Scientist: The target is the tellurite resistance protein TerB from Rhizobium sp. RU36D: MLAIVRDEAAILASVSRSDGIMKPVETSAMLDYLLWRIERHGIYPTDDEAENIRRYLERLRPGPDAIDRAVRNLGNLDHRTLARMFGACVAVMDADGVRRREERNLINSLAVELTGVSLF

The starting nanobody, numbered sequentially like the target, is: EVQLVESGGGTVQPGGSLRLSCEVSGTYFGIVAMGWDRQAPGKQRELVATIINETGKMYADSVKGRFAISRDKDKNTVYLEMNNLKPEDTAVYYCDVFYARPGRGRFKESWGQGTQVTVSS

Backbone model:
């Protein structure tokens, strides 16, 4: 089930870590989105499986190659799915109530590359 | 759960205009994306427009330049302004919302019941 969402997890984690620290509330927002994506494939994670995905996200440190791969692979998604992923990126950015310029700039850059539109 | 109520559909002549509204009510932690789909008879449902934040607006190629999506600043209502309507715009238009639920926090998508738009000469 992680293979289904690997590239989206890399994008979300890159947003969460753009200021250097992933907070628990950001991890929870990322997990909520990824679980929704997995369920859209007809797979319903158990509580233990969801906790394993959370632990994966807590350790995830995507490098430039992983981000580049994710961008290439996600270019194949339809516009509705991409819009929802970027909505989740905004939710991760806003999870602690503080918007940061680095997160905003990264989200915007990825959105222009994948969809042709900026979010901010 | 949320409830979506669409309004503003109807019958117009080609070149006419309509403004669709969708009011979102119910219990949610936060709304992440909103949009409009349409389904013409015998065709698959298609994305018309979506809005992420107040400035991230995407449109189907067939409506770009003619339709405008917008959102109330309190984020409870989404609008679709449809101008220069053509017979091929005839469809049932569905409002949709992607949102986080309170509690366990899983995201969910919901759609309205749909509102008919008919463009006929």
């Amino acid at each position: 089930m992680l293979a289904i969402v690997r590239d989206e997890a890399a994008i979300l984690a890159s947003v969460s870590r753009s200021d250097g620290i992933m907070k628990p509330v950001e991890t929870s927002a990322m997990l909520d989105y990824l679980l929704w994506r997995i369920e859209r494939h007809g797979i319903y994670p158990t509580d233990d499986e969801a906790e394993n995905i959370r632990r994966y996200l807590e350790r995830l440190r995507p490098g430039p190659d992983a981000i580049d791969r994710a961008v290439r692979n996600l270019g194949n998604l339809d516009h509705r799915t991409l819009a929802r992923m970027f909505g989740a990126c905004v939710a991760v950015m806003d999870a602690d109530g503080v918007r940061r310029r680095e997160e905003r700039n990264l989200i915007n850059s990825l959105a222009v590359e994948l969809t042709g539109v900026s979010l901010f | 759960e949320v409830q979506l109520v669409e309004s503003g559909g109807g019958t117009v002549q080609p070149g006419g205009s309509l403004r669709l509204s969708c009011e979102v009510s119910g219990t949610y932690f936060g709304i992440v994306a909103m949009g409009w789909d349409r389904q013409a008879p015998g065709k698959q449902r298609e994305l018309v427009a979506t809005i992420i934040n107040e400035t991230g607006k995407m449109y189907a190629d067939s409506v770009k330049g003619r339709f405008a999506i917008s959102r109330d600043k309190d984020k409870n209502t989404v609008y679709l302004e449809m101008n220069n309507l053509k017979p091929e715009d005839t469809a049932v238009y569905y409002c949709d919302v992607f949102y986080a639920r309170p509690g366990r926090g899983r995201f969910k998508e919901s759609w309205g019941q749909g509102t008919q738009v008919t463009v006929s000469s």

How does it sit?

Colleague: All structures and binding effects here are computed, not measured. In the binder's CDR3, Phe98 and Phe107 pack against target Tyr33 and Trp36, while Asp96 and Glu109 pair with target arginines. CDR2 covers target Ala83 and reaches the loop around Leu119. Framework residues meet target His79 and Arg80.

Scientist: Binder Asp96 forms salt bridges with target Arg80 and Arg84. Is Asp96Asn a predicted downgrade?

Colleague: No, essentially a lateral move. The neutral amide hardly reaches either arginine, so those bridges seem dispensable, perhaps because binder Asp37 and Glu109 also supply charge.

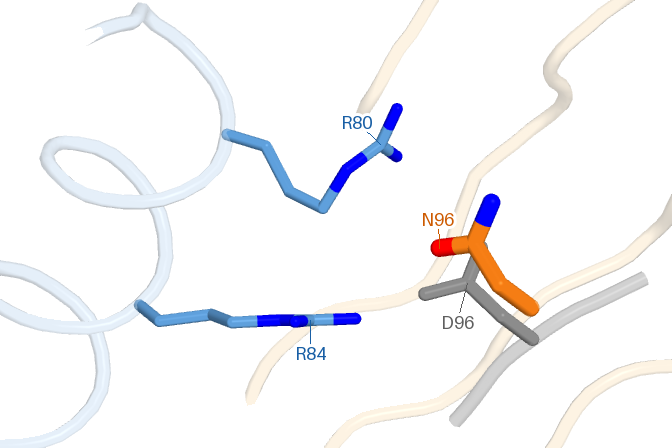
Asp96Asn beside target Arg80 and Arg84, with the old side chain gray, the new one orange and target residues blue. Throughout, dashed lines are the polar contacts of just the one model drawn; a bond that most other predictions lack is treated as absent in the text.

Scientist: Both Phe98 and Phe107 touch target Tyr33 and Trp36. In which direction does Phe98Leu + Phe107Pro push predicted binding?

Colleague: Sharply downward, with no reliable pose. Removing both rings probably dismantles an aromatic cluster, and proline may also distort the loop.

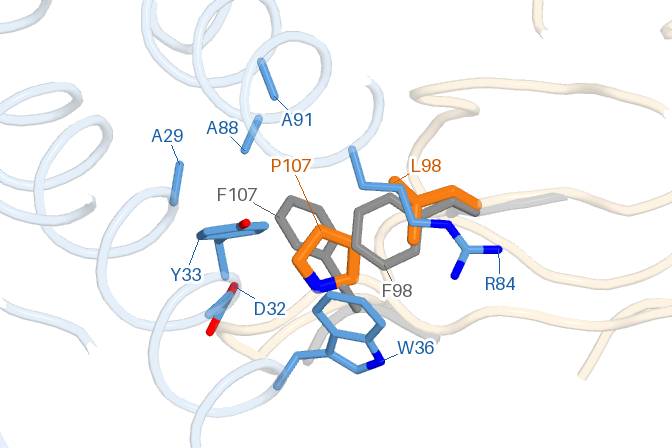
Phe98Leu + Phe107Pro laid onto the earlier pose, near target Tyr33, Trp36 and Arg84.

Scientist: Met58 lies against target His79, Ala83, Thr115 and Val117. How would Met58Trp change modelled engagement?

Colleague: It stays about the same. Tryptophan packs and hydrogen-bonds with His79 alone, which may offset the lost packing.

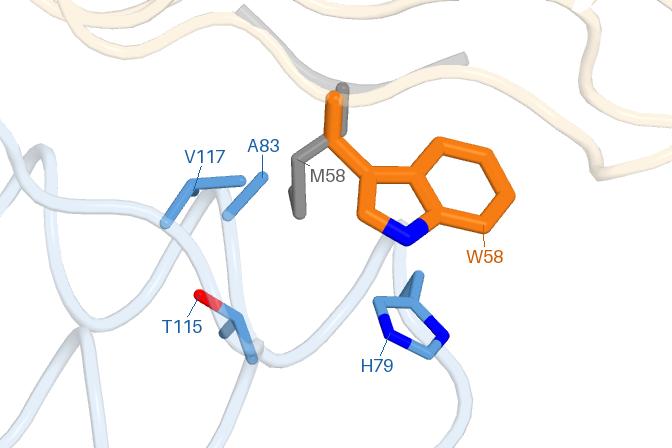
Met58Trp with target His79, Ala83, Thr115 and Val117.

Scientist: Gly56 grazes target Ser118 and Leu119, and Lys57 grazes Val117. Should we expect Gly56Tyr + Lys57Arg to be a downgrade?

Colleague: Yes. Tyrosine packs along target Val117 to Leu119 and arginine finds no stable partner, while binder Ile52, Met58 and Phe98 each lose a contact. The ring may crowd its neighbours, though either mutation could be responsible.

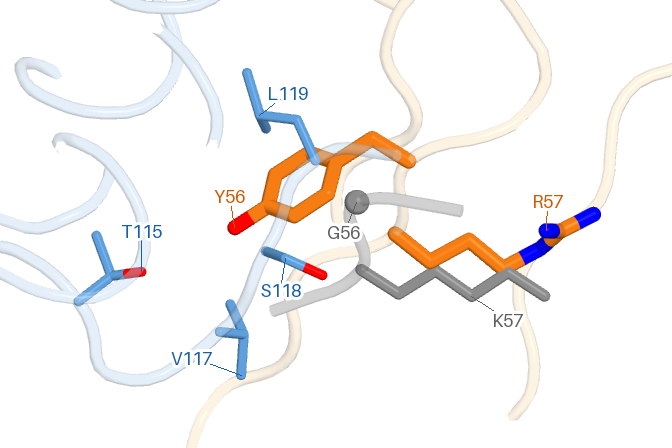
Gly56Tyr + Lys57Arg beside target Val117, Ser118 and Leu119.

Scientist: Asp96 pairs with target Arg80 and Arg84; Glu109 pairs with Arg40 and Arg84 and touches Trp36. Which way does Asp96Glu + Glu109Ala move predicted binding?

Colleague: It roughly stays put. Glu96 keeps both bridges, while Ala109 makes little contact. The arginine patch apparently doesn't need every acidic partner.

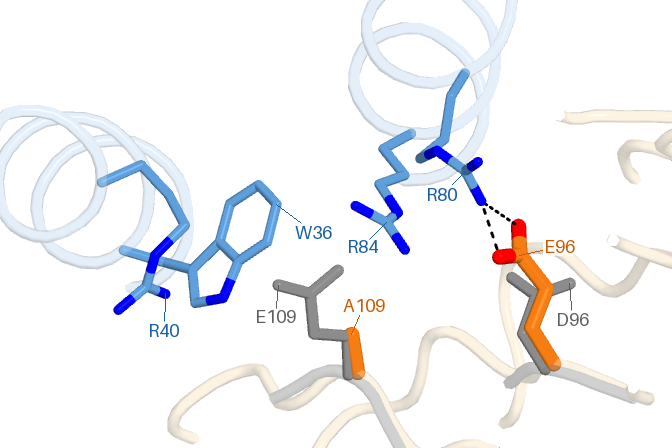
Asp96Glu + Glu109Ala with target Trp36, Arg40, Arg80 and Arg84.

Scientist: Phe98 rests on target Tyr33, Trp36 and Arg84, and Arg106 brushes Asp32 and Leu35. What does Phe98Glu + Arg106Lys do to modelled engagement?

Colleague: It weakens greatly, leaving no dependable pose. Arginine to lysine is conservative, so the likelier cause is a charge replacing a ring in the aromatic cluster.

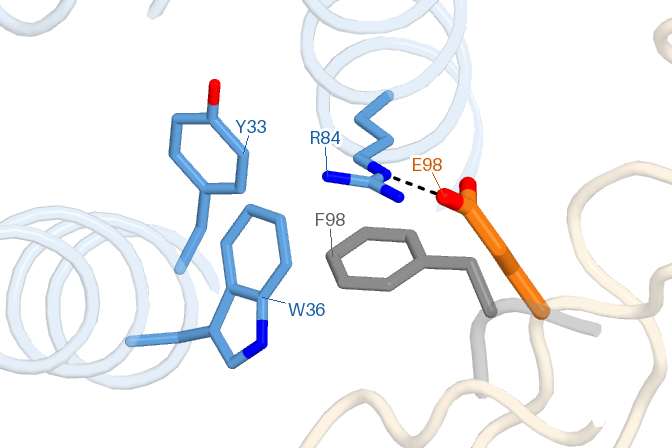
Phe98Glu near target Tyr33, Trp36 and Arg84.

Scientist: Binder Val32 touches target Gly87, and Thr55 hydrogen-bonds to the backbone of target Leu119. Is Val32His + Thr55Tyr a predicted step down?

Colleague: No, a step sideways. Histidine adds target Ala91, and tyrosine trades the hydrogen bond for packing on Leu119 and Phe120, plausibly an even exchange.

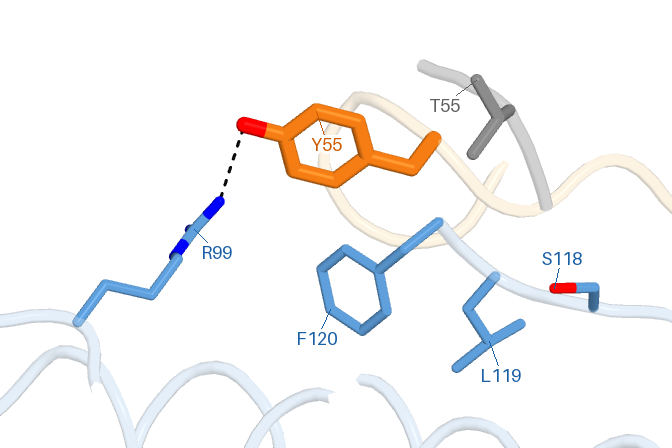
Thr55Tyr beside target Ser118, Leu119 and Phe120.

Scientist: Val32 meets target Gly87, while Asn53 bonds to Leu119's backbone and touches Phe120. Where does Val32Ala + Asn53Arg send predicted binding?

Colleague: Nowhere much. Alanine still reaches Gly87, and arginine packs on target Val90 and Phe120 and pairs with Asp94. Binder Phe29 gains target Ala95, but Ile52 loses Phe86. Gains and losses seem to cancel.

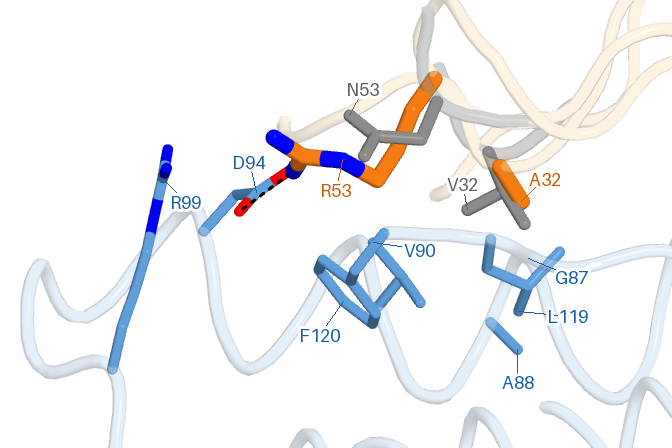
Val32Ala + Asn53Arg with target Gly87, Val90, Asp94 and Phe120.

Scientist: Gly56 skims target Ser118 and Leu119, and Gly105 skims target Asp32. How would Gly56Pro + Gly105Arg alter modelled engagement?

Colleague: It strengthens, making this the best design so far. Arg105 pairs with target Glu39 and Asp47, packs on Leu35, and hydrogen-bonds with Asp32 and Pro45's backbone. Binder Arg106 also bonds to Asp32. Pro56 touches target Leu119, though its CDR2 neighbours lose contacts. A positive charge in that acidic patch probably helps, but the mutations aren't separated.

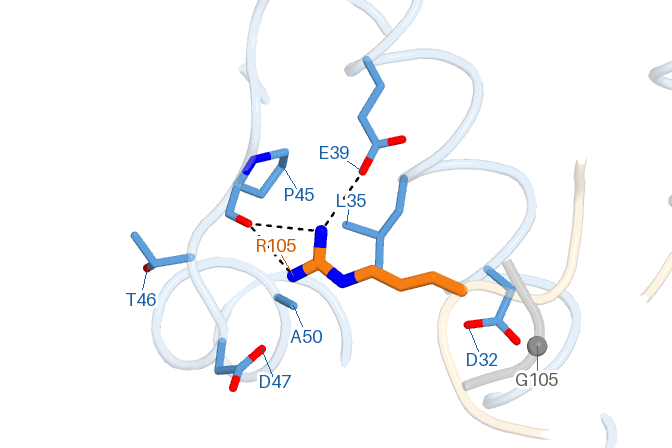
Gly105Arg, with the old binder laid onto the new pose, near target Asp32, Leu35, Glu39, Pro45 and Asp47.

Scientist: In that design, Met58 touches target His79, Ala83 and Thr115. Is Met58Gln a predicted downgrade?

Colleague: No, about level. Like tryptophan, glutamine packs and hydrogen-bonds with His79, suggesting a tolerant position. Binder Arg105 loses its bridge to target Asp47 without evident cost.

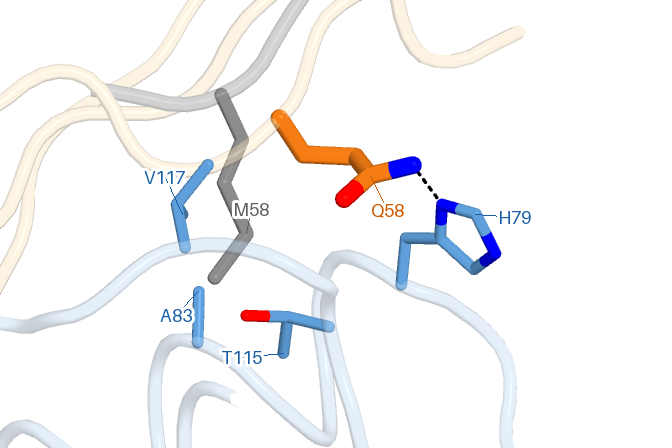
Met58Gln with target His79, Ala83 and Thr115.

Scientist: Binder Thr50 scarcely meets target Ala83, and Phe107 packs against Asp32, Tyr33 and Trp36. In which direction does Thr50Tyr + Phe107Ile push predicted binding?

Colleague: Far downward, and no convincing pose emerges. Branched isoleucine may be a poor substitute for a flat ring, and tyrosine may crowd the interface.

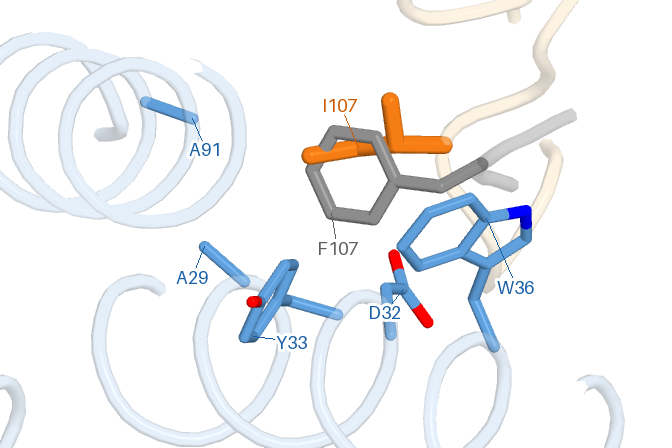
Phe107Ile near target Asp32, Tyr33 and Trp36.

Scientist: Arg106 now touches target Ala29 and holds Asp32 by a salt bridge and a backbone hydrogen bond, next to Phe107 on the aromatic patch. How would Arg106Tyr + Phe107Tyr change modelled engagement?

Colleague: It weakens. Tyr107 keeps phenylalanine's contacts, but Tyr106 merely packs against Asp32, and binder Arg105 loses target Asp47. The missing charge at 106 is the likelier cause.

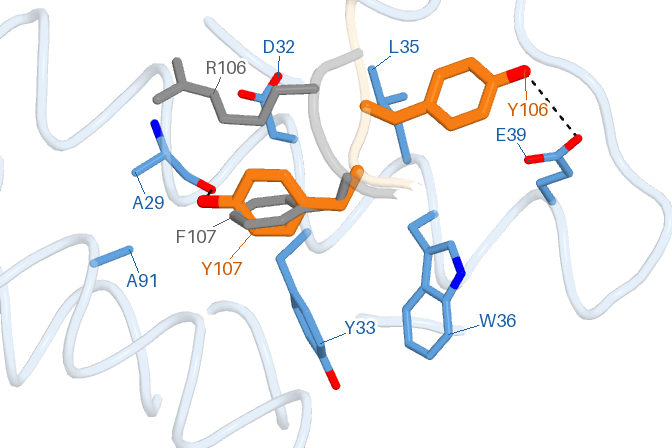
Arg106Tyr + Phe107Tyr with target Ala29, Asp32, Tyr33 and Trp36.

Scientist: Asn53 now only grazes target Val90 and Arg99, and Pro56 touches Leu119. Should we expect Asn53Glu + Pro56Leu to be a downgrade?

Colleague: No, an upgrade, and it becomes the best design so far. Glu53 pairs with Arg99 and packs on target Leu119 and Phe120. Leu56 reaches target Phe86, Thr115 and Leu119. Binder Thr55 regains its hydrogen bond and Thr50 and Ile52 add packing, although Arg105 loses target Asp47. Both the complementary charge and the hydrophobic filling could contribute.

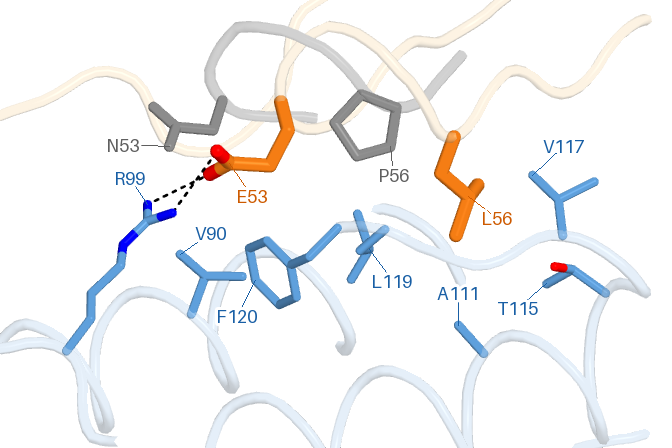
Asn53Glu + Pro56Leu with target Arg99, Thr115, Leu119 and Phe120.

Scientist: Asp96 still pairs with target Arg80 and Arg84, and Arg106 with Asp32. Which way does Asp96Glu + Arg106Tyr move predicted binding?

Colleague: Steeply downward. Glu96 keeps its bridges, but Tyr106 again only packs on Asp32. Binder Arg105 loses its hydrogen bonds, and Phe107 loses target Trp36 while gaining Ala88. Since Glu96 is tolerated in an earlier variant, I suspect Arg106 helps seat the whole loop.

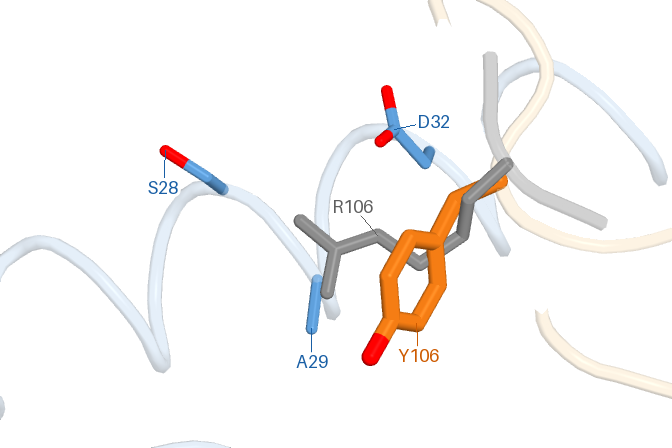
Arg106Tyr beside target Ser28, Ala29 and Asp32.

Scientist: Thr50 now packs on target Ala83, and Gly103 brushes target Asp32. What does Thr50Tyr + Gly103His do to modelled engagement?

Colleague: It weakens. Tyrosine packs on target Arg80, Ala83 and Arg84 and hydrogen-bonds to Arg84, while histidine remains peripheral. Binder Tyr59 loses its backbone bond to target His79. The ring may shift CDR2, or the loop may need glycine's flexibility; the contacts don't settle it.

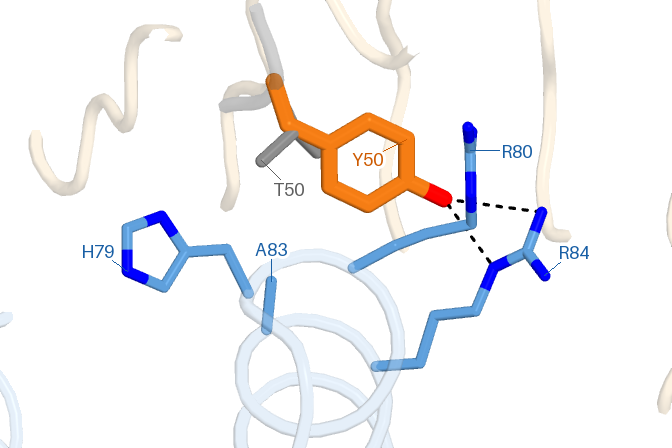
Thr50Tyr with target His79, Arg80, Ala83 and Arg84.

Scientist: Ile52 packs against target Ala83 and Leu119. Is Ile52Val a predicted downgrade?

Colleague: No, an upgrade, and it is kept. Valine retains both contacts, while binder Thr55 gains packing on Leu119 and Met58 on target Thr115. The smaller side chain may let CDR2 settle closer.

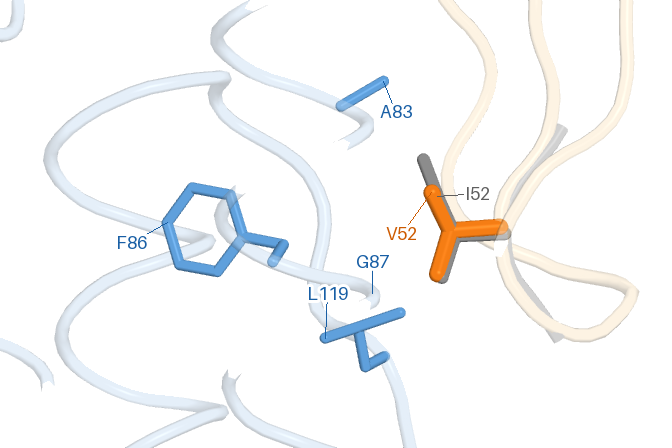
Ile52Val with target Ala83, Phe86, Gly87 and Leu119.

Scientist: Which design comes out best overall?

Colleague: That one, carrying Ile52Val + Asn53Glu + Gly56Leu + Gly105Arg. It is predicted to bind far better than the start, with a confidently modelled interface: EVQLVESGGGTVQPGGSLRLSCEVSGTYFGIVAMGWDRQAPGKQRELVATIVEETLKMYADSVKGRFAISRDKDKNTVYLEMNNLKPEDTAVYYCDVFYARPGRRRFKESWGQGTQVTVSS

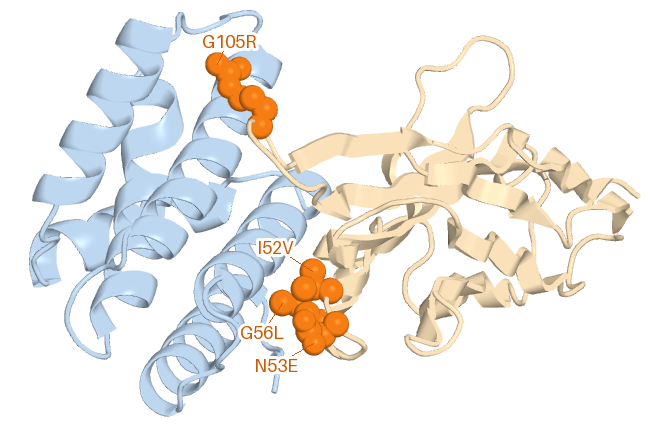
The final complex, with the target pale blue, the binder pale orange and side chains differing from the start as orange spheres.

Scientist: So what does this target want from a binder?

Colleague: The predictions favor aromatic rings at binder 98 and 107, against target Tyr33 and Trp36, and arginines at 105 and 106, facing target Glu39 and Asp32. In CDR2, they favor valine at 52 and leucine at 56 around target Leu119, with glutamate at 53 facing Arg99. Apart from valine, these preferences rest on paired mutations.

Binder positions 32 and 58 look tolerant, and the acid at 96 or 109 appears individually expendable. The predictions argue against removing the CDR3 rings or placing tyrosine at 106 and, less certainly, at 50 or 56, where extra contacts come with weaker modelled binding.